Biochemist: The target is an HTH hxlR-type domain-containing protein from the Terrabacteria group: MSDPICPGSIERLLEILEGKWTLLLLRHLFNGVKRFGELRRALHPISPKTLTDRLRLLEEREIVTRTVYSEVPLHVEYQLTERGRRLEPIFIAMGVWVQSDASDPKNEPVSKSLSS

The starting binder is a nanobody, numbered sequentially rather than by an antibody scheme: QVQLQESGGGLVQAGGSLRLSCAASGRTIGSYSSGWFRQAPGKEREFVAAVNRSNGSTYNADSVKGRFTISRDNAKNTVSLQMNSLKPEDTAVYYCAASEDIFSLVTGEAYWGQGTQVTVSS

Predicted complex (target, then binder):
């Protein structure tokens, strides 16, 4: 039953995407360049330590790049690399699944504006 | 909050083309990821296409890939859907949608227009 894990196995992706905070963090980065404070507010109540650790991991995995601008005060931005952007179609597919699931009357959340 | 109004729907023969337009007011369309959904009678609402506000990348559902092209015009405050090679299966009410992020848009957590009917005859 147990074959060796093949190159390109799902485990390689899981090393990058482990945990809900990582998925939620990436969700926001698909919308553009972000500063630490923006991400922390968007992911409330994430702790600063947890956010820092997640950003460091994504940077180490070459999913996110951190850019420091020599300004007073220092300006630091985070954005997806090309490798990181390749995850976006996967998130779009997950979103389509969620949209279909939410359209089931048993599961549908309250919509912002589809009322007429 | 943003208000959205679709236009450009109508009756077209199979193989034909149609261009839908969505005019935004109250807010700038460029502040949102925006896109199109459709709903045929008796069927669930279906994602069609989206444009990501941050980088202009577009995404199409598999059923319309290669046939439909979404575009955004920030100067006219519109998002449009060019529909080519139309099939009877494309018959639906088409809704414009806008959301603060691309994931929310695709999941349907969005501001919605009132819809425009597209009917493709065989």
């Amino acid at each position: 039953m147990s074959d060796p894990i093949c190159p390109g196995s799902i485990e390689r992706l899981l090393e990058i995407l482990e945990g809900k905070w990582t998925l939620l963090l990436l969700r926001h980065l698909f919308n553009g360049v972000k500063r630490f404070g923006e991400l922390r507010r968007a992911l409330h109540p994430i702790s600063p330590k947890t956010l820092t650790d997640r950003l460091r991991l994504l940077e180490e995995r070459e999913i996110v790049t951190r850019t420091v601008y020599s300004e007073v005060p220092l300006h630091v931005e985070y954005q997806l690399t090309e490798r990181g952007r390749r995850l976006e179609p996967i998130f779009i597919a997950m979103g389509v699944w969620v949209q279909s699931d939410a359209s089931d009357p048993k599961n549908e959340p309250v919509s912002k504006s589809l009322s007429s | 909050q943003v208000q959205l109004q679709e236009s450009g729907g109508g009756l077209v023969q199979a193989g034909g083309s149609l261009r839908l337009s969505c005019a935004a007011s109250g807010r700038t369309i460029g502040s949102y990821s925006s896109g199109w959904f459709r709903q045929a009678p008796g069927k669930e609402r279906e994602f069609v296409a989206a444009v990501n506000r941050s980088n202009g990348s577009t995404y199409n559902a598999d059923s319309v890939k290669g046939r439909f092209t979404i575009s955004r015009d920030n100067a006219k405050n519109t998002v449009s859907l060019q529909m080519n090679s139309l099939k009877p299966e494309d018959t639906a009410v088409y809704y414009c949608a806008a959301s603060e992020d691309i994931f929310s848009l695709v999941t349907g957590e969005a501001y919605w227009g009132q819809g425009t009917q597209v009917t493709v005859s065989s």

How does it sit?

Structural biologist: Its CDR3 loop lies against the target's helical residues Arg27, Asn31 and Ile92 through Val98. CDR2 reaches Phe30 and Glu88, while the framework meets Val96, Gln99 and Ser103. Every structure and outcome here comes from computation, with nothing measured at the bench. Each mutant is compared with the reference, the best design up to that point.

Biochemist: Take the binder's Ala110 to Ser, in CDR3. The alanine has no stable contact with the target.

Structural biologist: The swap is predicted to be harmless, and no more. Serine finds no steady partner either, so the reference stays.

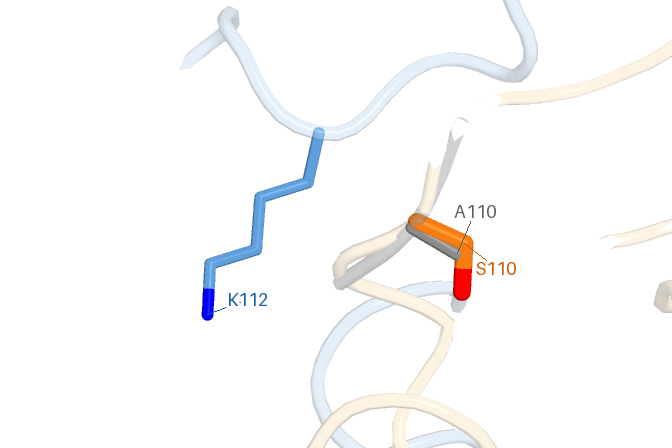
Ala110 to Ser near the target's Lys112, with the old side chain gray, the new one orange and target residues blue. In every panel, a dashed line is a polar contact in that particular model; a bond that most other predictions lack is treated as absent in the text.

Biochemist: What about Ser54 to Thr in CDR2, with Glu100 to Ile in CDR3? The serine hydrogen-bonds to the target's Phe30 backbone and rests against Asn31, which the glutamate only grazes.

Structural biologist: That mutant is less likely to bind, by the model. It has no reliable placement on the target, so neither swap can be singled out.

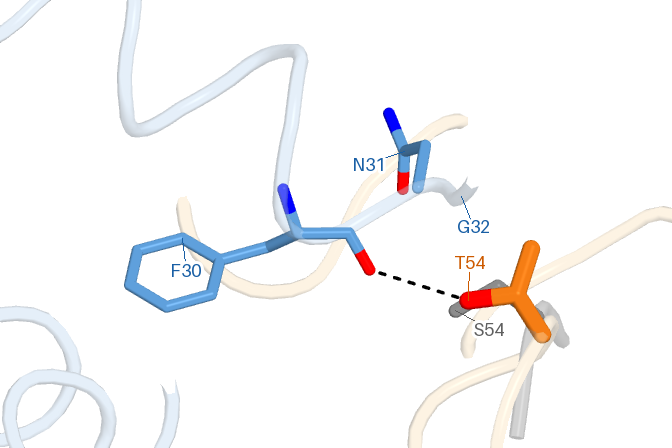
Ser54 to Thr beside the target's Phe30, Asn31 and Gly32.

Biochemist: And the same positions near Asn31, with Ser54 to Lys and Glu100 to Arg?

Structural biologist: A large predicted loss, again without a trustworthy arrangement. Added positive charge might be unwelcome near the target's Arg27 and Lys34, but that is conjecture.

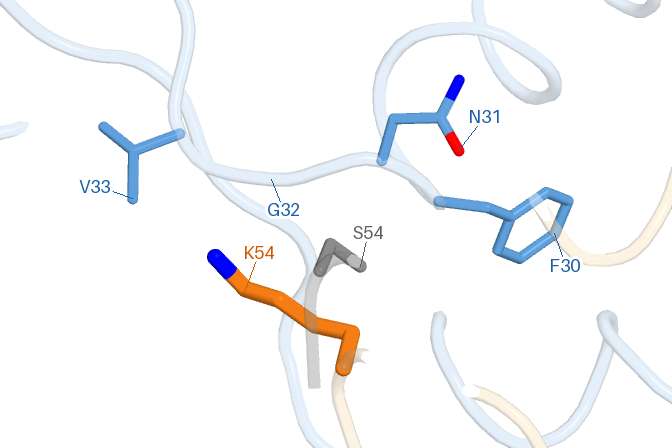
Ser54 to Lys with the target's Phe30, Asn31, Gly32 and Val33.

Biochemist: In CDR1, Ser33 just brushes the target's Asn31. What does Ser33 to Asn do?

Structural biologist: It is predicted to bind far better and becomes the reference. Asn33 hydrogen-bonds to Asn31, probably because the longer amide spans a gap serine cannot. The binder's Asp101 also gains a bond to Asn31, Arg53 bonds to that residue's backbone, and Asn55 meets the target's Arg85. Packing of Phe37 on Gln99 and Ser54 on Asn31 is lost, but the new polar network seems to outweigh that.

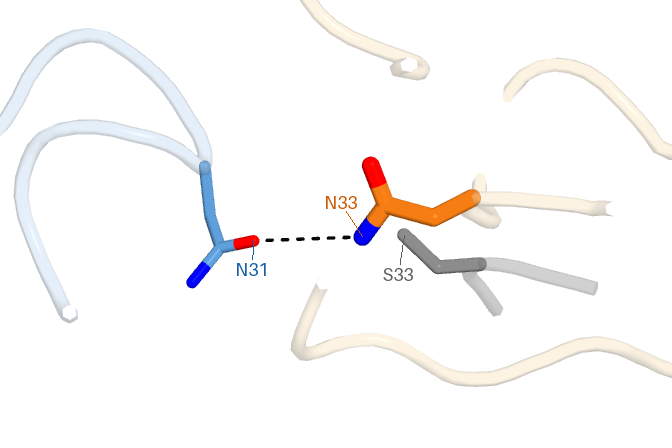
Ser33 to Asn facing the target's Asn31.

Biochemist: Phe103 in CDR3 lies against the target's Arg27, Met94 and Gly95. How does Phe103 to Trp fare?

Structural biologist: It brings a predicted gain, so the reference now carries Asn33 and Trp103. Tryptophan keeps those neighbours and adds the target's Phe91 and Val98. Its larger ring system likely covers this mostly hydrophobic patch more fully.

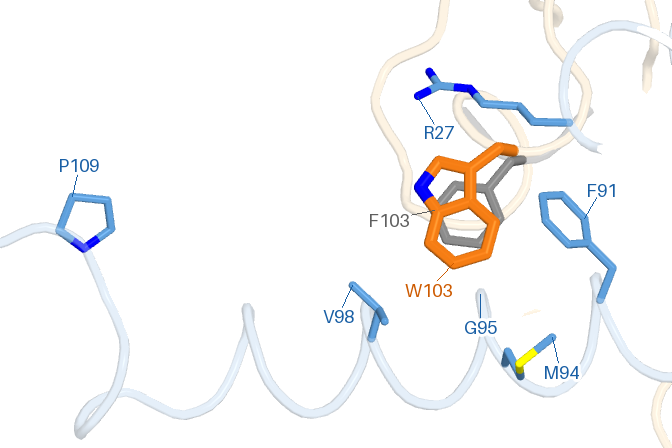
Phe103 to Trp among the target's Arg27, Phe91, Met94, Gly95 and Val98.

Biochemist: Consider Ser54 to Ala. In this reference, the serine only skims the target's Phe30, Asn31, Gly32 and Arg85.

Structural biologist: The model sees essentially no change, and serine stays. Alanine skims the same residues, suggesting that the hydroxyl contributes little in this setting.

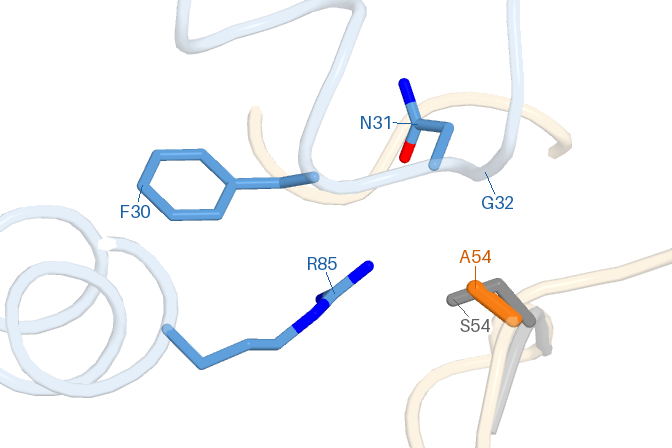
Ser54 to Ala near the target's Phe30, Asn31, Gly32 and Arg85.

Biochemist: How about Ile102 to Val with Thr107 to Ser, both in CDR3? The isoleucine touches the target's Ile92 and bonds to Asn31 through its backbone. The threonine sits against Gly95 and Val98.

Structural biologist: Together they are predicted to be very harmful. Val102 keeps the backbone bond but loses Ile92, and Ser107 merely grazes Gly95 and Gln99. Each swap removes a methyl group, plausibly loosening the fit, though their shares can't be separated.

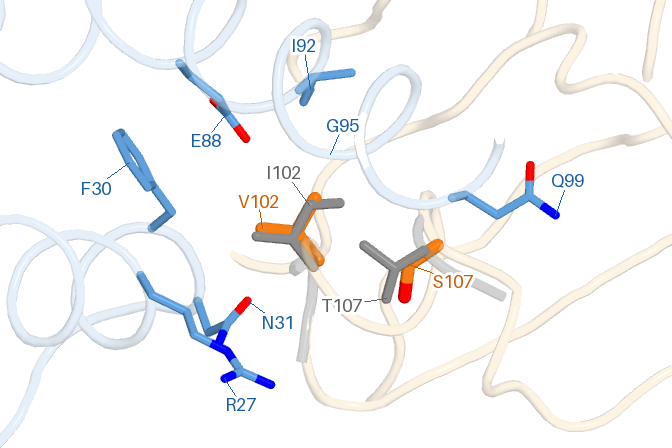
Ile102 to Val and Thr107 to Ser, with target residues including Asn31, Ile92, Gly95 and Gln99.

Biochemist: Gly108, further along CDR3, has only slight contact with the target's Gln99. Gly108 to Asn?

Structural biologist: The mutant is predicted to bind worse. Asparagine gets no better hold on Gln99, and the binder's Asp101 loses its packing against Arg27. Perhaps the loop needs glycine's backbone freedom.

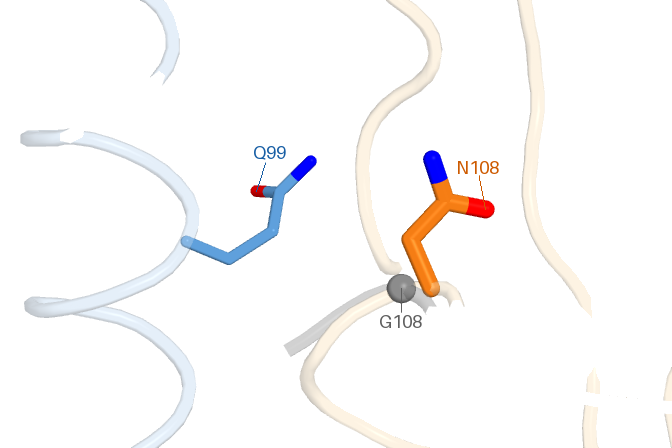
Gly108 to Asn next to the target's Gln99.

Biochemist: In CDR2, take Asn52 to Ser with Ser54 to Pro. The asparagine hydrogen-bonds to the target's Glu88 and Phe30 backbone, while the serine's contacts are faint.

Structural biologist: That pair is a predicted loss. Ser52 keeps the bond to Glu88 but not to Phe30. Pro54 settles against Asn31 and Gly32, and the binder's Ile102 picks up Phe91. The missing bond or proline's rigidity could outweigh the added packing.

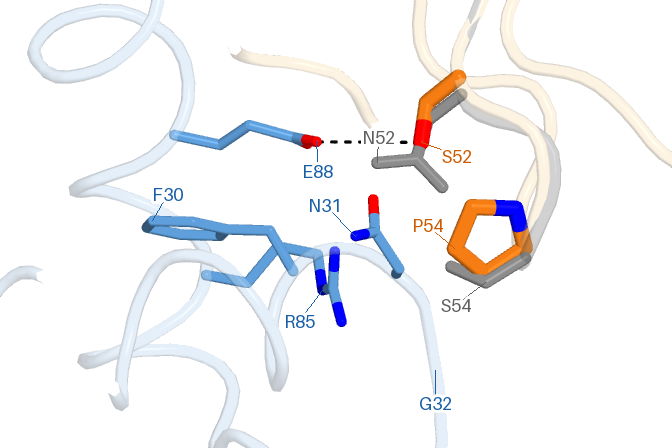
Asn52 to Ser and Ser54 to Pro by the target's Phe30, Asn31, Gly32, Arg85 and Glu88.

Biochemist: Asp101 in CDR3 lies against the target's Arg27, forms a salt bridge with it and hydrogen-bonds to Asn31. What happens with Asp101 to Leu?

Structural biologist: By the model, it is much less likely to bind. Leucine touches Arg27 and His28, and the binder's Ser54 regains Asn31, but the salt bridge and hydrogen bond disappear. So does the bond from the binder's Ser104 to Arg27. Hydrophobic contact apparently cannot replace the carboxylate.

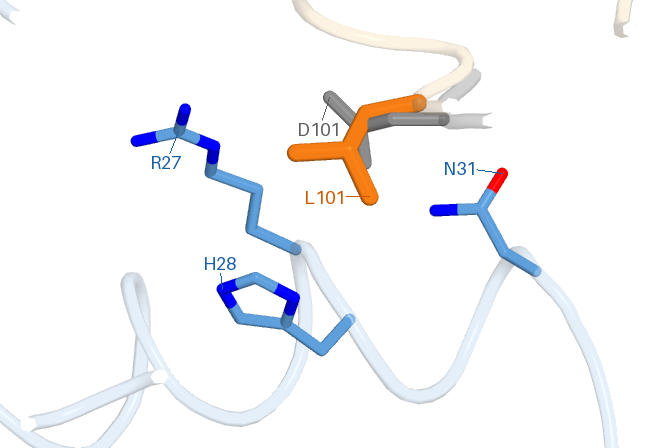
Asp101 to Leu against the target's Arg27, His28 and Asn31.

Biochemist: And Tyr59 to Leu in CDR2? The tyrosine hydrogen-bonds to the target's Glu88 and lies across Glu88, Pro89 and Ile92.

Structural biologist: The swap is predicted to be harmful. Leucine retains only Ile92, probably because it lacks both the broad ring and the hydroxyl.

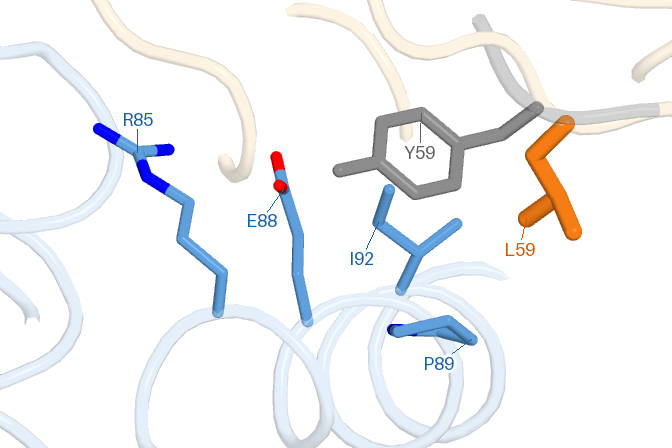
Tyr59 to Leu with the target's Arg85, Glu88, Pro89 and Ile92.

Biochemist: Suppose Asp101 to Gly comes with Thr107 to Asp. The old residues meet the target at Arg27 and Asn31, and at Gly95 and Val98, respectively.

Structural biologist: The predicted loss is large, and the model finds no convincing way to seat the binder. Removing the salt bridge and putting a charge by a nonpolar patch could both contribute.

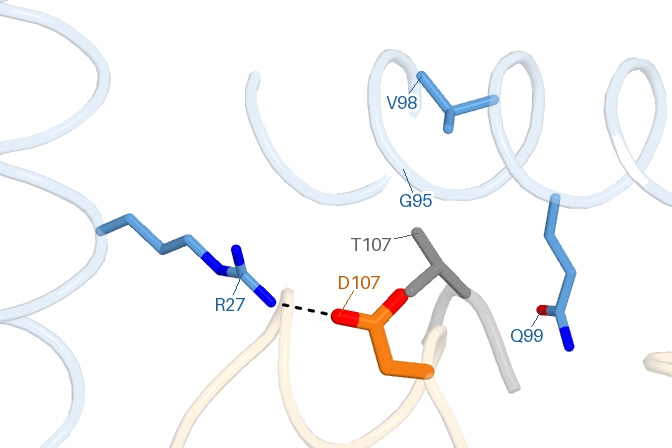
Thr107 to Asp with the target's Arg27, Gly95, Val98 and Gln99.

Biochemist: What of Ser54 to His with Tyr59 to His? The serine skims the target around Asn31, and the tyrosine holds Glu88, Pro89 and Ile92.

Structural biologist: This mutant is predicted to bind worse. His59 preserves the tyrosine's contacts, and His54 presses on Asn31 and Gly32, but the binder's Arg53 loses its bond to the Asn31 backbone. Crowding at position 54 is one possible cause, though neither swap is isolated.

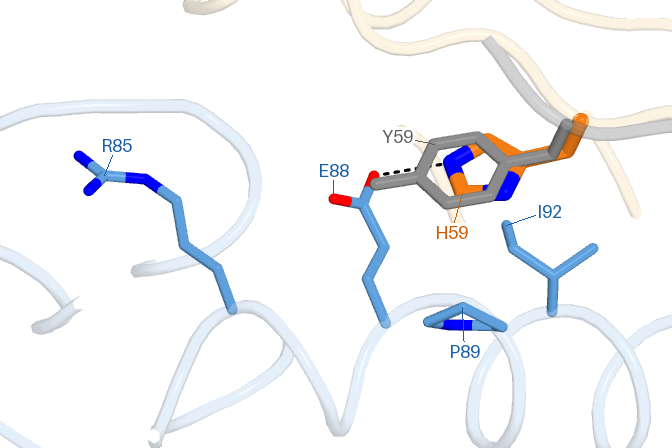
Tyr59 to His beside the target's Arg85, Glu88, Pro89 and Ile92.

Biochemist: Take Asp101 to Tyr and Thr107 to Leu, replacing the partner of the target's Arg27 and Asn31 and the neighbour of its Gly95 and Val98.

Structural biologist: They are predicted to be severely harmful, with no dependable structure of the complex. The charge pair cannot form, and the extra bulk may fit poorly too.

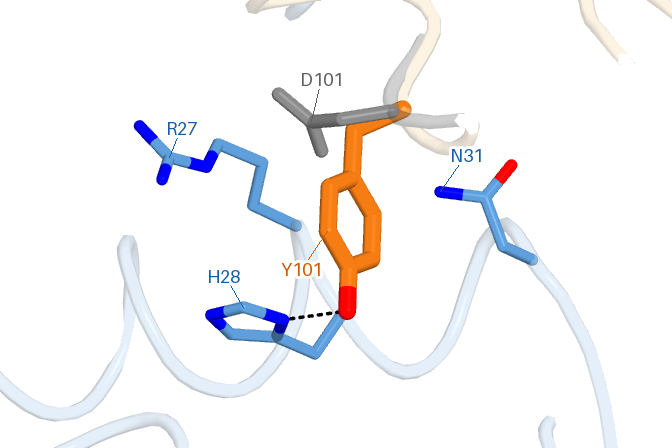
Asp101 to Tyr near the target's Arg27, His28 and Asn31.

Biochemist: How about Asn55 to Thr in CDR2 with Ile102 to Leu? The asparagine now only grazes the target's Arg85. The isoleucine has its Ile92 contact and its backbone bond to Asn31.

Structural biologist: That mutant is more likely to bind, by the model, and both swaps join the reference. Thr55 rests against Arg85, while Leu102 keeps the old contacts and adds Glu88. The changed shapes may fit more snugly, but the gain can't be assigned to either alone.

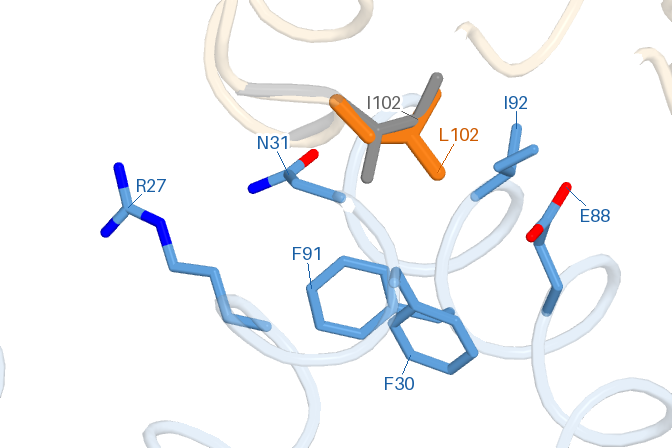
Ile102 to Leu among target residues including Asn31, Glu88 and Ile92.

Biochemist: What about Asp101 to His with Val106 to His? The aspartate still holds the target's Arg27 and Asn31. The valine, also in CDR3, sits on Ile92, Gly95 and Val96.

Structural biologist: A steep predicted loss, with the binder's position left uncertain. Histidine lacks the negative charge at 101, and at 106 it brings a polar ring to a nonpolar surface. Either could matter.

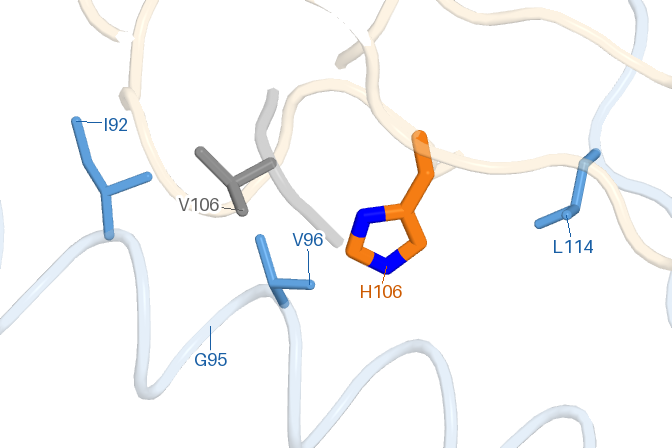
Val106 to His, laid onto the earlier design's pose, with the target's Ile92, Gly95, Val96 and Leu114.

Biochemist: And Trp103 to Tyr with Val106 to Tyr? The tryptophan spans the target's Arg27, Phe91, Met94, Gly95 and Val98, next to the valine's patch.

Structural biologist: The pair is predicted to bind far worse, and no credible placement emerges. Tyrosine might cover too little at 103 or take too much room at 106.

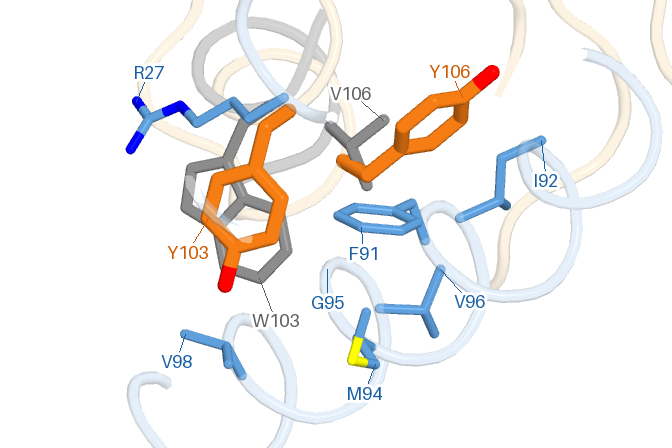
Trp103 to Tyr and Val106 to Tyr along target residues including Arg27, Phe91, Ile92, Gly95 and Val96.

Biochemist: What does Val106 to Met do alone, given the valine's contacts with the target's Ile92, Gly95 and Val96?

Structural biologist: It is predicted to be harmful. Methionine keeps Ile92 and Gly95 but loses Val96, and the backbone of the binder's Arg45 no longer bonds to Gln99. A compact, branched side chain seems to suit this spot, where a longer one may shift the binder.

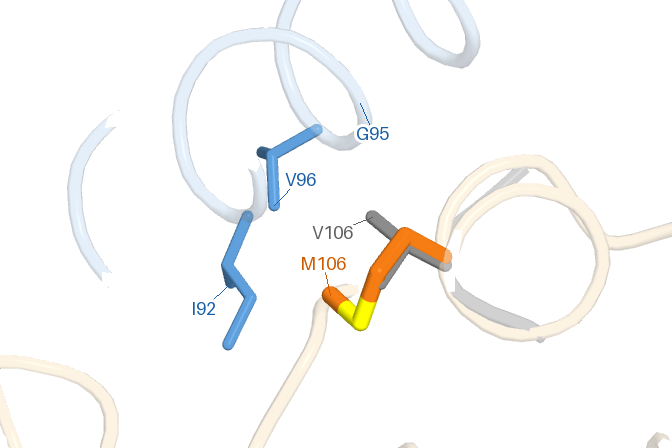
Val106 to Met over the target's Ile92, Gly95 and Val96.

Biochemist: Which design comes out best overall?

Structural biologist: The one carrying Ser33 to Asn, Asn55 to Thr, Ile102 to Leu and Phe103 to Trp. It is predicted to bind far better than the start, with a confidently modelled interface.

Its sequence is: QVQLQESGGGLVQAGGSLRLSCAASGRTIGSYNSGWFRQAPGKEREFVAAVNRSTGSTYNADSVKGRFTISRDNAKNTVSLQMNSLKPEDTAVYYCAASEDLWSLVTGEAYWGQGTQVTVSS

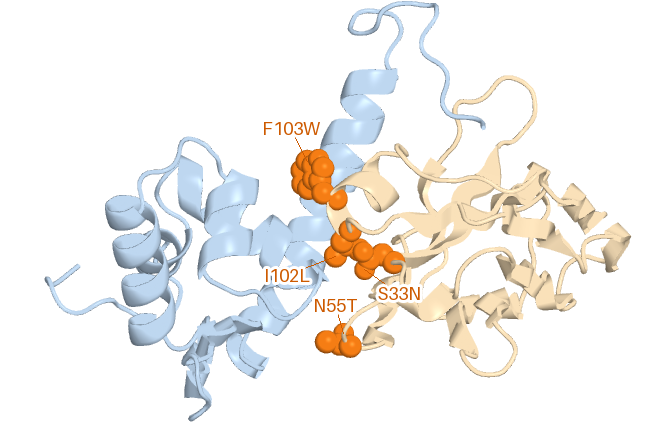
The whole final complex, with the target pale blue, the binder pale orange and the side chains changed from the start as orange spheres.

Biochemist: So what does this target want from a binder?

Structural biologist: The predictions favor a polar network beside a closely fitted hydrophobic patch. The target's Asn31 takes hydrogen bonds from the binder's Asn33, Arg53, Asp101 and Leu102 backbone, and its Arg27 pairs with the negative charge of Asp101. Along the target's helix from Phe91 to Val98, they favor a large aromatic at binder position 103, leucine at 102 and compact, branched residues at 106 and 107.

In the final CDR2, Asn52 bridges the target's Phe30 backbone and Glu88, Ser57 also bonds to Glu88, Thr55 meets Arg85, and the Tyr59 ring covers Pro89 and Ile92.

The predictions argue against removing the charge at 101, lengthening Val106, and replacing Tyr59 with leucine or Gly108 with asparagine. Judging only from paired swaps, they also discourage enlarging position 54 or trimming 102 and 107 together.